Substitutions in a nanobody against a Bacillus helix-turn-helix protein

A phenylalanine on a helix sat at the centre of the site on this target, a helix-turn-helix domain-containing protein from Bacillus. The binder was a 116-residue nanobody (VHH). All structures and binding outcomes here were computed, not measured.

Target sequence: MKLTAEMLPLIRACRGLSQNEFADYSGIPQARLSDIETGKISISDYYSGKLFLAIGKLKFDEKELNHIAELTELKK

Starting nanobody: EVQLVESGGGQVETGGSLRLSCQASGSTFSTMAVAWFRQRPGKEREFVATIFPSGKHITYGSSVKGRFTISRDNAKSTVYLQMNSLKPEDTAVYYCYASNKIPESWGQGTQVTVSS

The predicted pose of the binder on its target:
Amino acid sequence: MKLTAEMLPLIRACRGLSQNEFADYSGIPQARLSDIETGKISISDYYSGKLFLAIGKLKFDEKELNHIAELTELKK
Amino acid sequence: EVQLVESGGGQVETGGSLRLSCQASGSTFSTMAVAWFRQRPGKEREFVATIFPSGKHITYGSSVKGRFTISRDNAKSTVYLQMNSLKPEDTAVYYCYASNKIPESWGQGTQVTVSS
């Protein structure tokens, strides 16, 4: 699956992190993370890397990420 | 601790191909997501491609989509990056990264140099 902007609020919620806490954890400025989550900007290759590293540090496995992706599809 | 060894780097002409390998030591490779990153001269490290344990979920960075192919062989504990149609802009140190239920691990990197 590809990480999508819709997945990010669910990813951070699964670990009990606010947007600001997740931004700090991932090294993405909060304003940019907010712009990504609201669809104002796309996820660049640079930010995709930071997000993947953060997800790894937070110990997400493929099953969890796939379930989150499925949840975002159900809302469509 | 998981040890990652990148190999397959080298010098190649524009338009050429290289195949990078990332071999993991340790018994848990089949449960790890593996990603390739690269760091171009004077640039920050950027995402290249990732492949999840099942092999069914693959993502490419926008700068390499259509030219690079990531694959994995769980029996050999290895992830491959097939790089085709190489450009001078692909010159970088390439790193593999494994996470997902294992302590974060970086490989040592392998240099790819694409000459014009």

Numbering is sequential along each chain and follows no antibody scheme. Both chains have a Phe52, so watch which is meant.

In the starting model, target Phe52 lay against binder Ala33, Ala35, Phe37 and Thr50, while target Leu53 met binder Phe37, Tyr97 and Trp106. CDR2 gathered around target Glu62, and framework residues Ser62 and Ser63 hydrogen-bonded to target Asp45. Each mutant was built on the current lead, initially this starting design.

1. With Phe52→Gly in CDR2, predicted recognition of the target was poorer. The binder's ring had rested against target Glu62 and Leu65, and without it no reliable binding mode emerged. Glycine removes the side chain and loosens the backbone, either of which could have unsettled the loop. The starting design was kept.

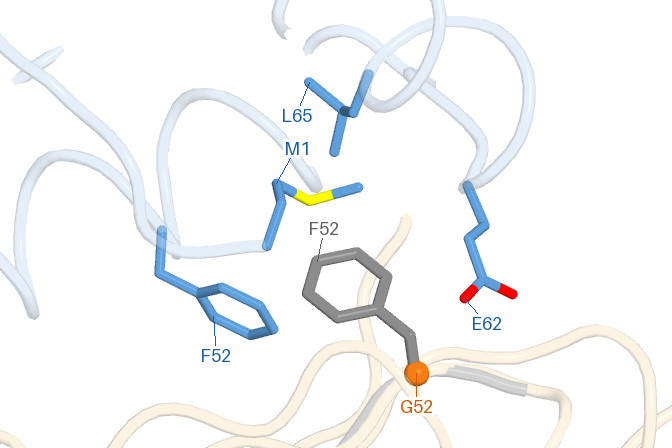
Phe52→Gly laid onto the earlier pose, with the old side chain in gray, the new residue in orange and target Met1, Phe52, Glu62 and Leu65 in blue. Throughout, dashed lines are the polar contacts of just the one model drawn; the text counts only contacts that most of the models share.

2. The Ala33→Trp mutant, in CDR1, was predicted to bind more tightly than the current lead. Alanine had reached only target Phe52, whereas the indole also covered target Ile55 and Gly56. A helical glycine leaves room for a broad ring, which plausibly explains the gain. Target Phe52 also exchanged its contacts with binder Ala35 and Phe37 for contact with binder Phe47. Trp33 was carried forward.

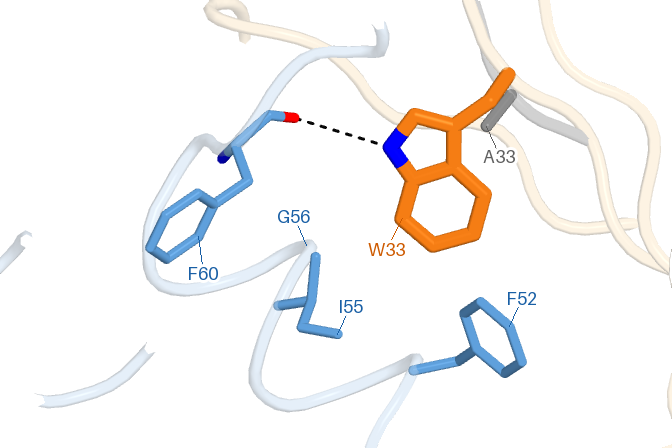
Ala33→Trp beside target Phe52, Ile55, Gly56 and Phe60.

3. The modelled affinity of Phe52→Leu/Ser54→Arg, both in CDR2, trailed far behind that of the current lead. Binder Phe52 had touched target Phe52, Glu62 and Leu65, while binder Ser54 hydrogen-bonded to that glutamate. The mutant could not be placed reliably and was dropped. Arginine complements glutamate in charge, but may have been too long to replace a close-fitting serine; its effect was not isolated.

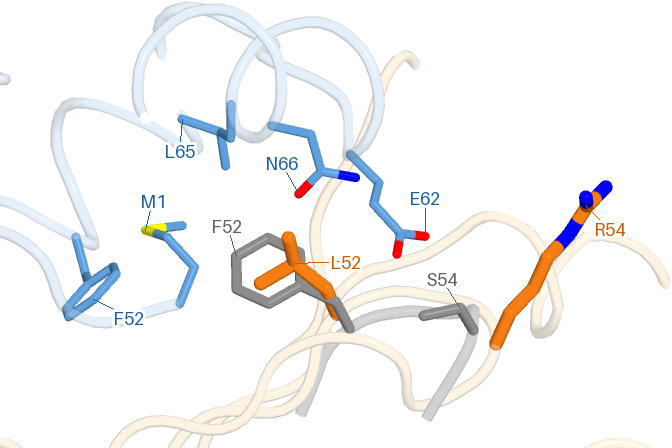
Phe52→Leu/Ser54→Arg with target Met1, Phe52, Glu62, Leu65 and Asn66.

4. With Thr28→Gly/Lys56→Ile, in CDR1 and CDR2 respectively, binding was expected to increase. Neither position made a persistent target contact before or after, so the contacts don't explain this. An indirect effect on loop shape is possible. Both substitutions joined Trp33 in the current lead.

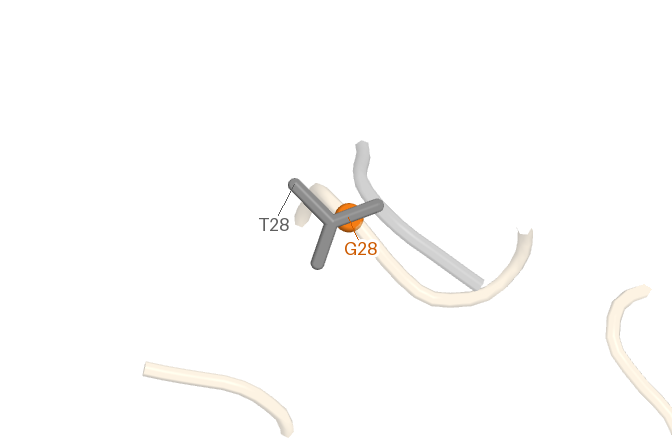
Thr28→Gly, with no target residue near enough to draw.

5. In the CDR2 mutant His57→Asn, predicted recognition was essentially intact. Histidine had lain against target Met1, Glu62 and Asn66, hydrogen-bonding to Glu62 and Asn66. Asparagine kept those bonds but packed only against Met1, suggesting that an amide could cover the polar role without the full ring. With no clear gain, His57 stayed.

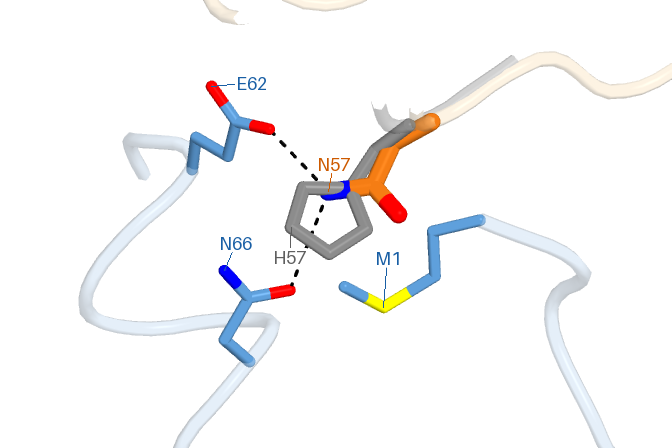
His57→Asn with target Met1, Glu62 and Asn66.

6. The CDR2 mutant Phe52→Ile/Pro53→Trp was predicted to bind far less tightly than the current lead. Isoleucine still reached target Glu62 and Leu65 and added Met1, while tryptophan replaced proline's packing against Glu62 with a backbone hydrogen bond. Binder Trp33 gained contact with target Leu65, and binder Arg72 formed a salt bridge with Glu62. However, binder Ser54 and His57 lost side-chain hydrogen bonds to that glutamate, and binder Glu46 no longer rested against target Asp45. The new contacts apparently could not compensate, and neither substitution was kept.

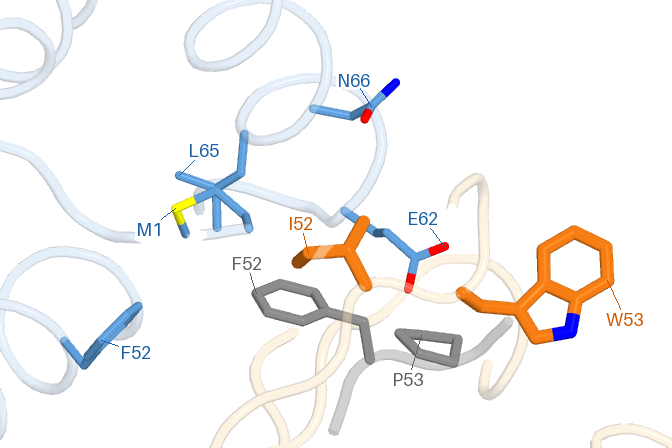
Phe52→Ile/Pro53→Trp with target Met1, Phe52, Glu62, Leu65 and Asn66.

7. The computed affinity of Pro53→Ser/His57→Leu, again in CDR2, fell short of the current lead's. Serine hydrogen-bonded to target Glu62, which proline had simply leaned against. Leucine kept histidine's packing with target Met1, Glu62 and Asn66 but could not supply its hydrogen bonds. Their loss is a plausible cause, given that asparagine was tolerated there, although losing proline's rigidity may also have mattered. The pair was set aside.

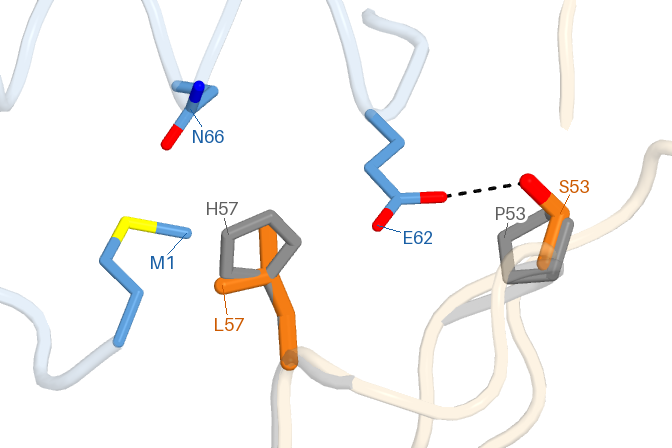
Pro53→Ser/His57→Leu with target Met1, Glu62 and Asn66.

8. With Tyr97→Lys in CDR3, binding was expected to stay about level. Tyrosine had sat against target Leu53, which lysine only grazed, and binder Trp33 lost a hydrogen bond to the backbone of target Phe60. Binder Ile102 meanwhile settled against target Leu53 and Gly56, perhaps making up the difference. The current lead kept Tyr97.

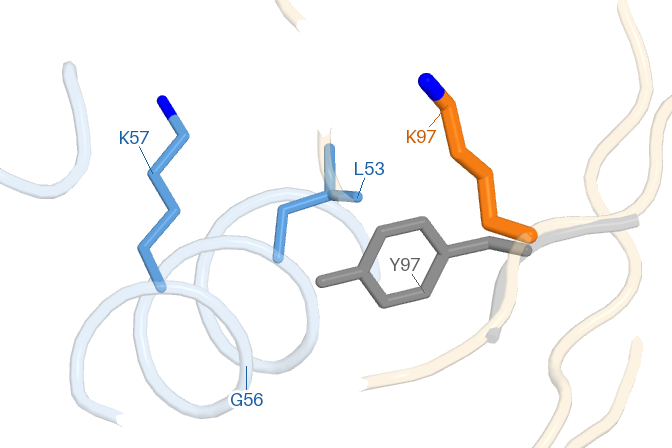
Tyr97→Lys with target Leu53, Gly56 and Lys57.

9. In the CDR2 mutant Ile58→Val, modelled recognition was about the same. Either side chain only brushed target Met1, so trimming a carbon probably mattered little. Binder His57 stopped packing against target Glu62, without evident cost. Ile58 was retained.

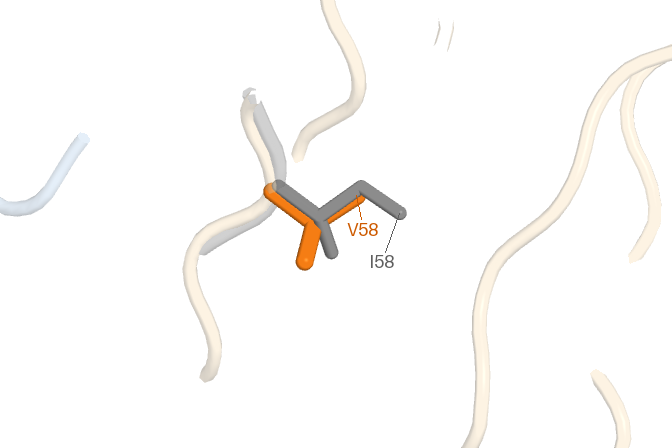
Ile58→Val, with no target residue close enough to show.

10. The CDR2 mutant Thr50→Trp/Phe52→Arg was predicted to bind much less tightly than the current lead. Threonine had contacted target Phe52, and the binder's phenylalanine had met target Glu62 and Leu65. The mutant had no dependable pose and was discarded. Tryptophan may have crowded the target's ring, or arginine may have suited the leucine surface poorly, but the effects cannot be separated.

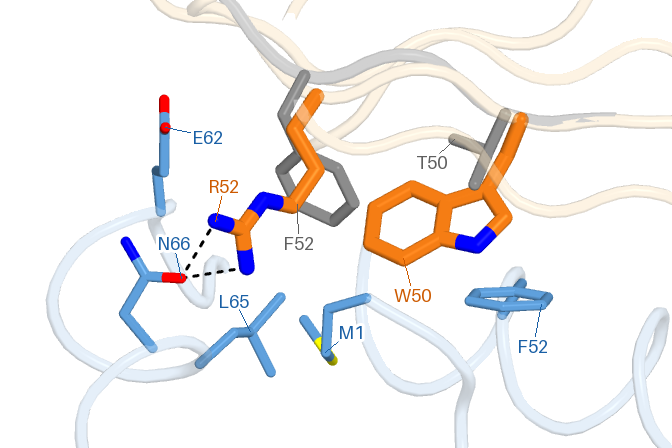
Thr50→Trp/Phe52→Arg with target Met1, Phe52, Glu62, Leu65 and Asn66.

11. The predicted affinity of Trp33→Asn, in CDR1, lay far below that of the current lead. Tryptophan had spanned target Phe52, Ile55 and Gly56 and hydrogen-bonded to the backbone of target Phe60. With asparagine, no convincing complex was obtained. Together with the alanine comparison, this suggests that the position benefited from a large nonpolar surface, which a small amide lacks. Trp33 stayed.

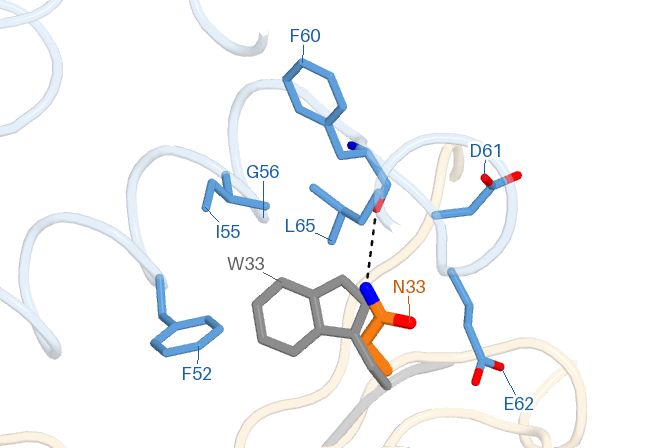
Trp33→Asn with target residues including Phe52, Ile55, Gly56 and Phe60.

12. With Phe52→Leu alone in CDR2, binding was expected to decrease. Leucine kept the contact with target Glu62 but lost Leu65, while binder Thr59 gained contact with target Phe52. Leucine probably filled the space less well than the aromatic ring, and it was not adopted. The larger drop in mutant 3 hints that Ser54→Arg did additional harm, though the backgrounds differed.

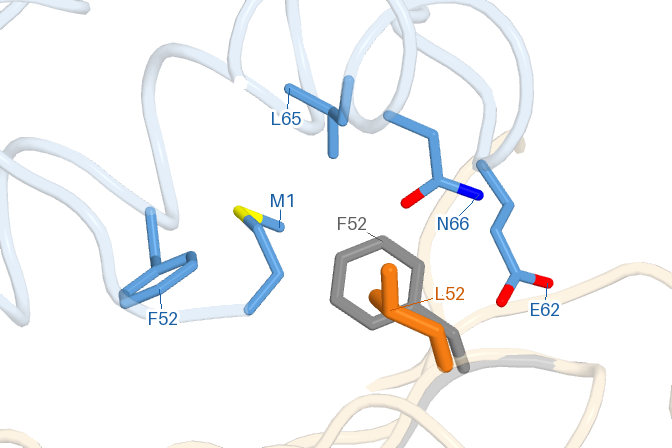
Phe52→Leu with target Met1, Phe52, Glu62, Leu65 and Asn66.

13. With Pro53→Leu/Pro103→Gly, in CDR2 and CDR3, predicted recognition was roughly unchanged. Leucine preserved the packing against target Glu62 and added a backbone hydrogen bond. Glycine gave up proline's contact with target Lys57 and only skimmed Lys59. Binder Lys101 met target Asp61 and formed a salt bridge with Glu64, but also approached the target's like-charged Arg15. Binder His57 lost its packing against target Glu62 and its hydrogen bond to Asn66. Gains and losses may have cancelled, and the current lead stood.

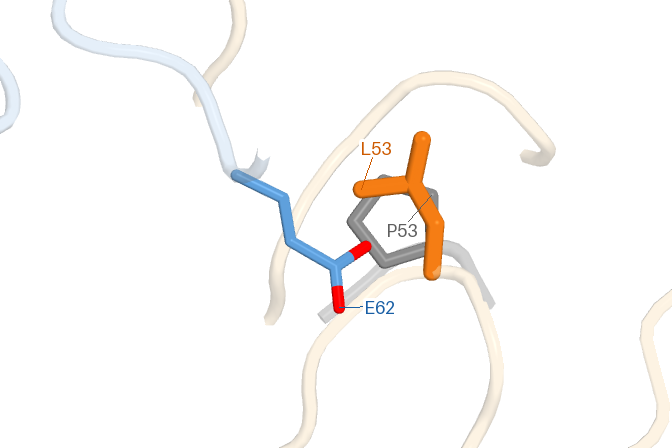
Pro53→Leu beside target Glu62.

14. The CDR3 mutant Glu104→Ile was predicted to bind less tightly than the current lead. Isoleucine lay against target Lys57, which glutamate had scarcely reached. Binder Ser99 gained a hydrogen bond to the backbone of target Gly56, and binder Lys101 gained packing and a salt bridge with target Asp61. These added contacts don't explain the decline, but removing a negative charge near a target lysine might. Glu104 was kept.

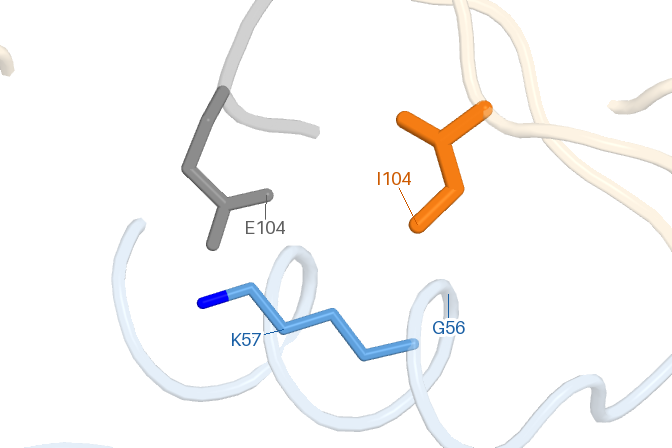
Glu104→Ile with target Gly56 and Lys57, the old binder laid onto the new pose.

15. The computed affinity of Pro103→Glu, in CDR3, far exceeded that of the current lead. Proline had rested against target Lys57, whereas glutamate made only glancing contact with target Lys59. Binder Ser99 hydrogen-bonded to the backbone of target Gly56, and binder Lys101 met target Asp61 while nearing Arg15. Each of these Ser99 and Lys101 contacts had appeared in mutant 13 or 14 without a benefit, and replacing this proline with glycine, alongside Pro53→Leu, had not helped. Longer-range attraction to the target's lysines is therefore a reasonable guess. Glu103 was carried forward.

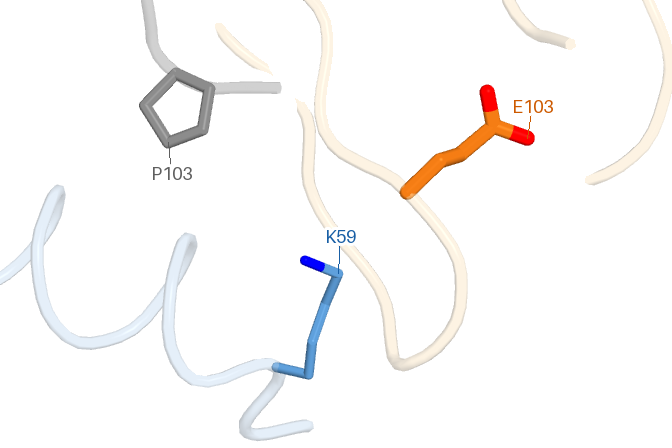
Pro103→Glu with target Lys59, the old binder laid onto the new pose.

16. With Thr50→Ile/Tyr97→Phe, in CDR2 and CDR3, binding was expected to increase. Binder position 50 still met target Phe52, and position 97 still met target Leu53. Each substitution removed a hydroxyl beside a hydrophobic partner, which may have made burial easier, though neither can be credited alone. Binder Lys101 gained a hydrogen bond to the backbone of target Lys59. Binder Trp33 lost its contact with target Ile55 and its bond to Phe60, and binder Ser99 lost its bond to target Gly56. Both substitutions were kept.

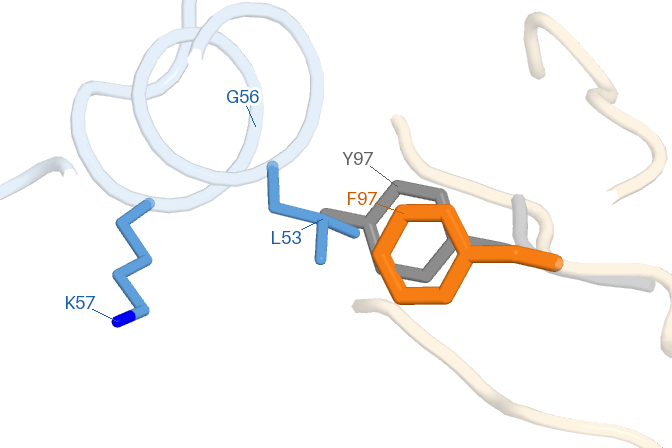
Tyr97→Phe with target Leu53, Gly56 and Lys57.

The best design overall was mutant 16, carrying Thr28→Gly/Ala33→Trp/Thr50→Ile/Lys56→Ile/Tyr97→Phe/Pro103→Glu. It was predicted to bind far better than the starting nanobody, with a confidently modelled interface.

Final sequence: EVQLVESGGGQVETGGSLRLSCQASGSGFSTMWVAWFRQRPGKEREFVAIIFPSGIHITYGSSVKGRFTISRDNAKSTVYLQMNSLKPEDTAVYYCFASNKIEESWGQGTQVTVSS

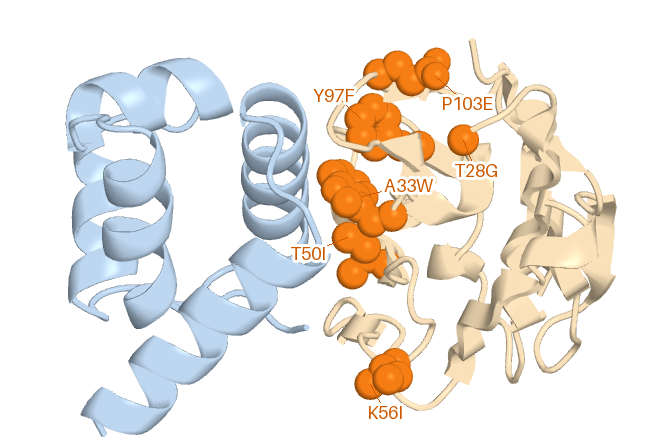
The whole final complex, with the target in pale blue, the binder in pale orange and side chains that differ from the start as orange spheres.

For this target, the predictions favored hydrophobic cover over the helix bearing Phe52, Leu53 and Gly56. On the binder, that meant tryptophan at 33 and, tested together, isoleucine at 50 and phenylalanine at 97. Framework Phe37, Phe47 and Trp106 completed the patch, and Ser62 and Ser63 held target Asp45, although none of these was varied.

Around target Glu62, the models favored phenylalanine at binder position 52, the original serine at 54, and a hydrogen-bonding side chain, histidine or asparagine, at 57. In CDR3 they favored glutamates at 103 and 104, near target Lys57 and Lys59.

The predictions argued against replacing binder Phe52, putting a small polar residue at 33, making 104 hydrophobic or sacrificing CDR2's hydrogen bonds to target Glu62. Extra contacts alone were a poor guide, since several mutants gained them and were still predicted to bind less well.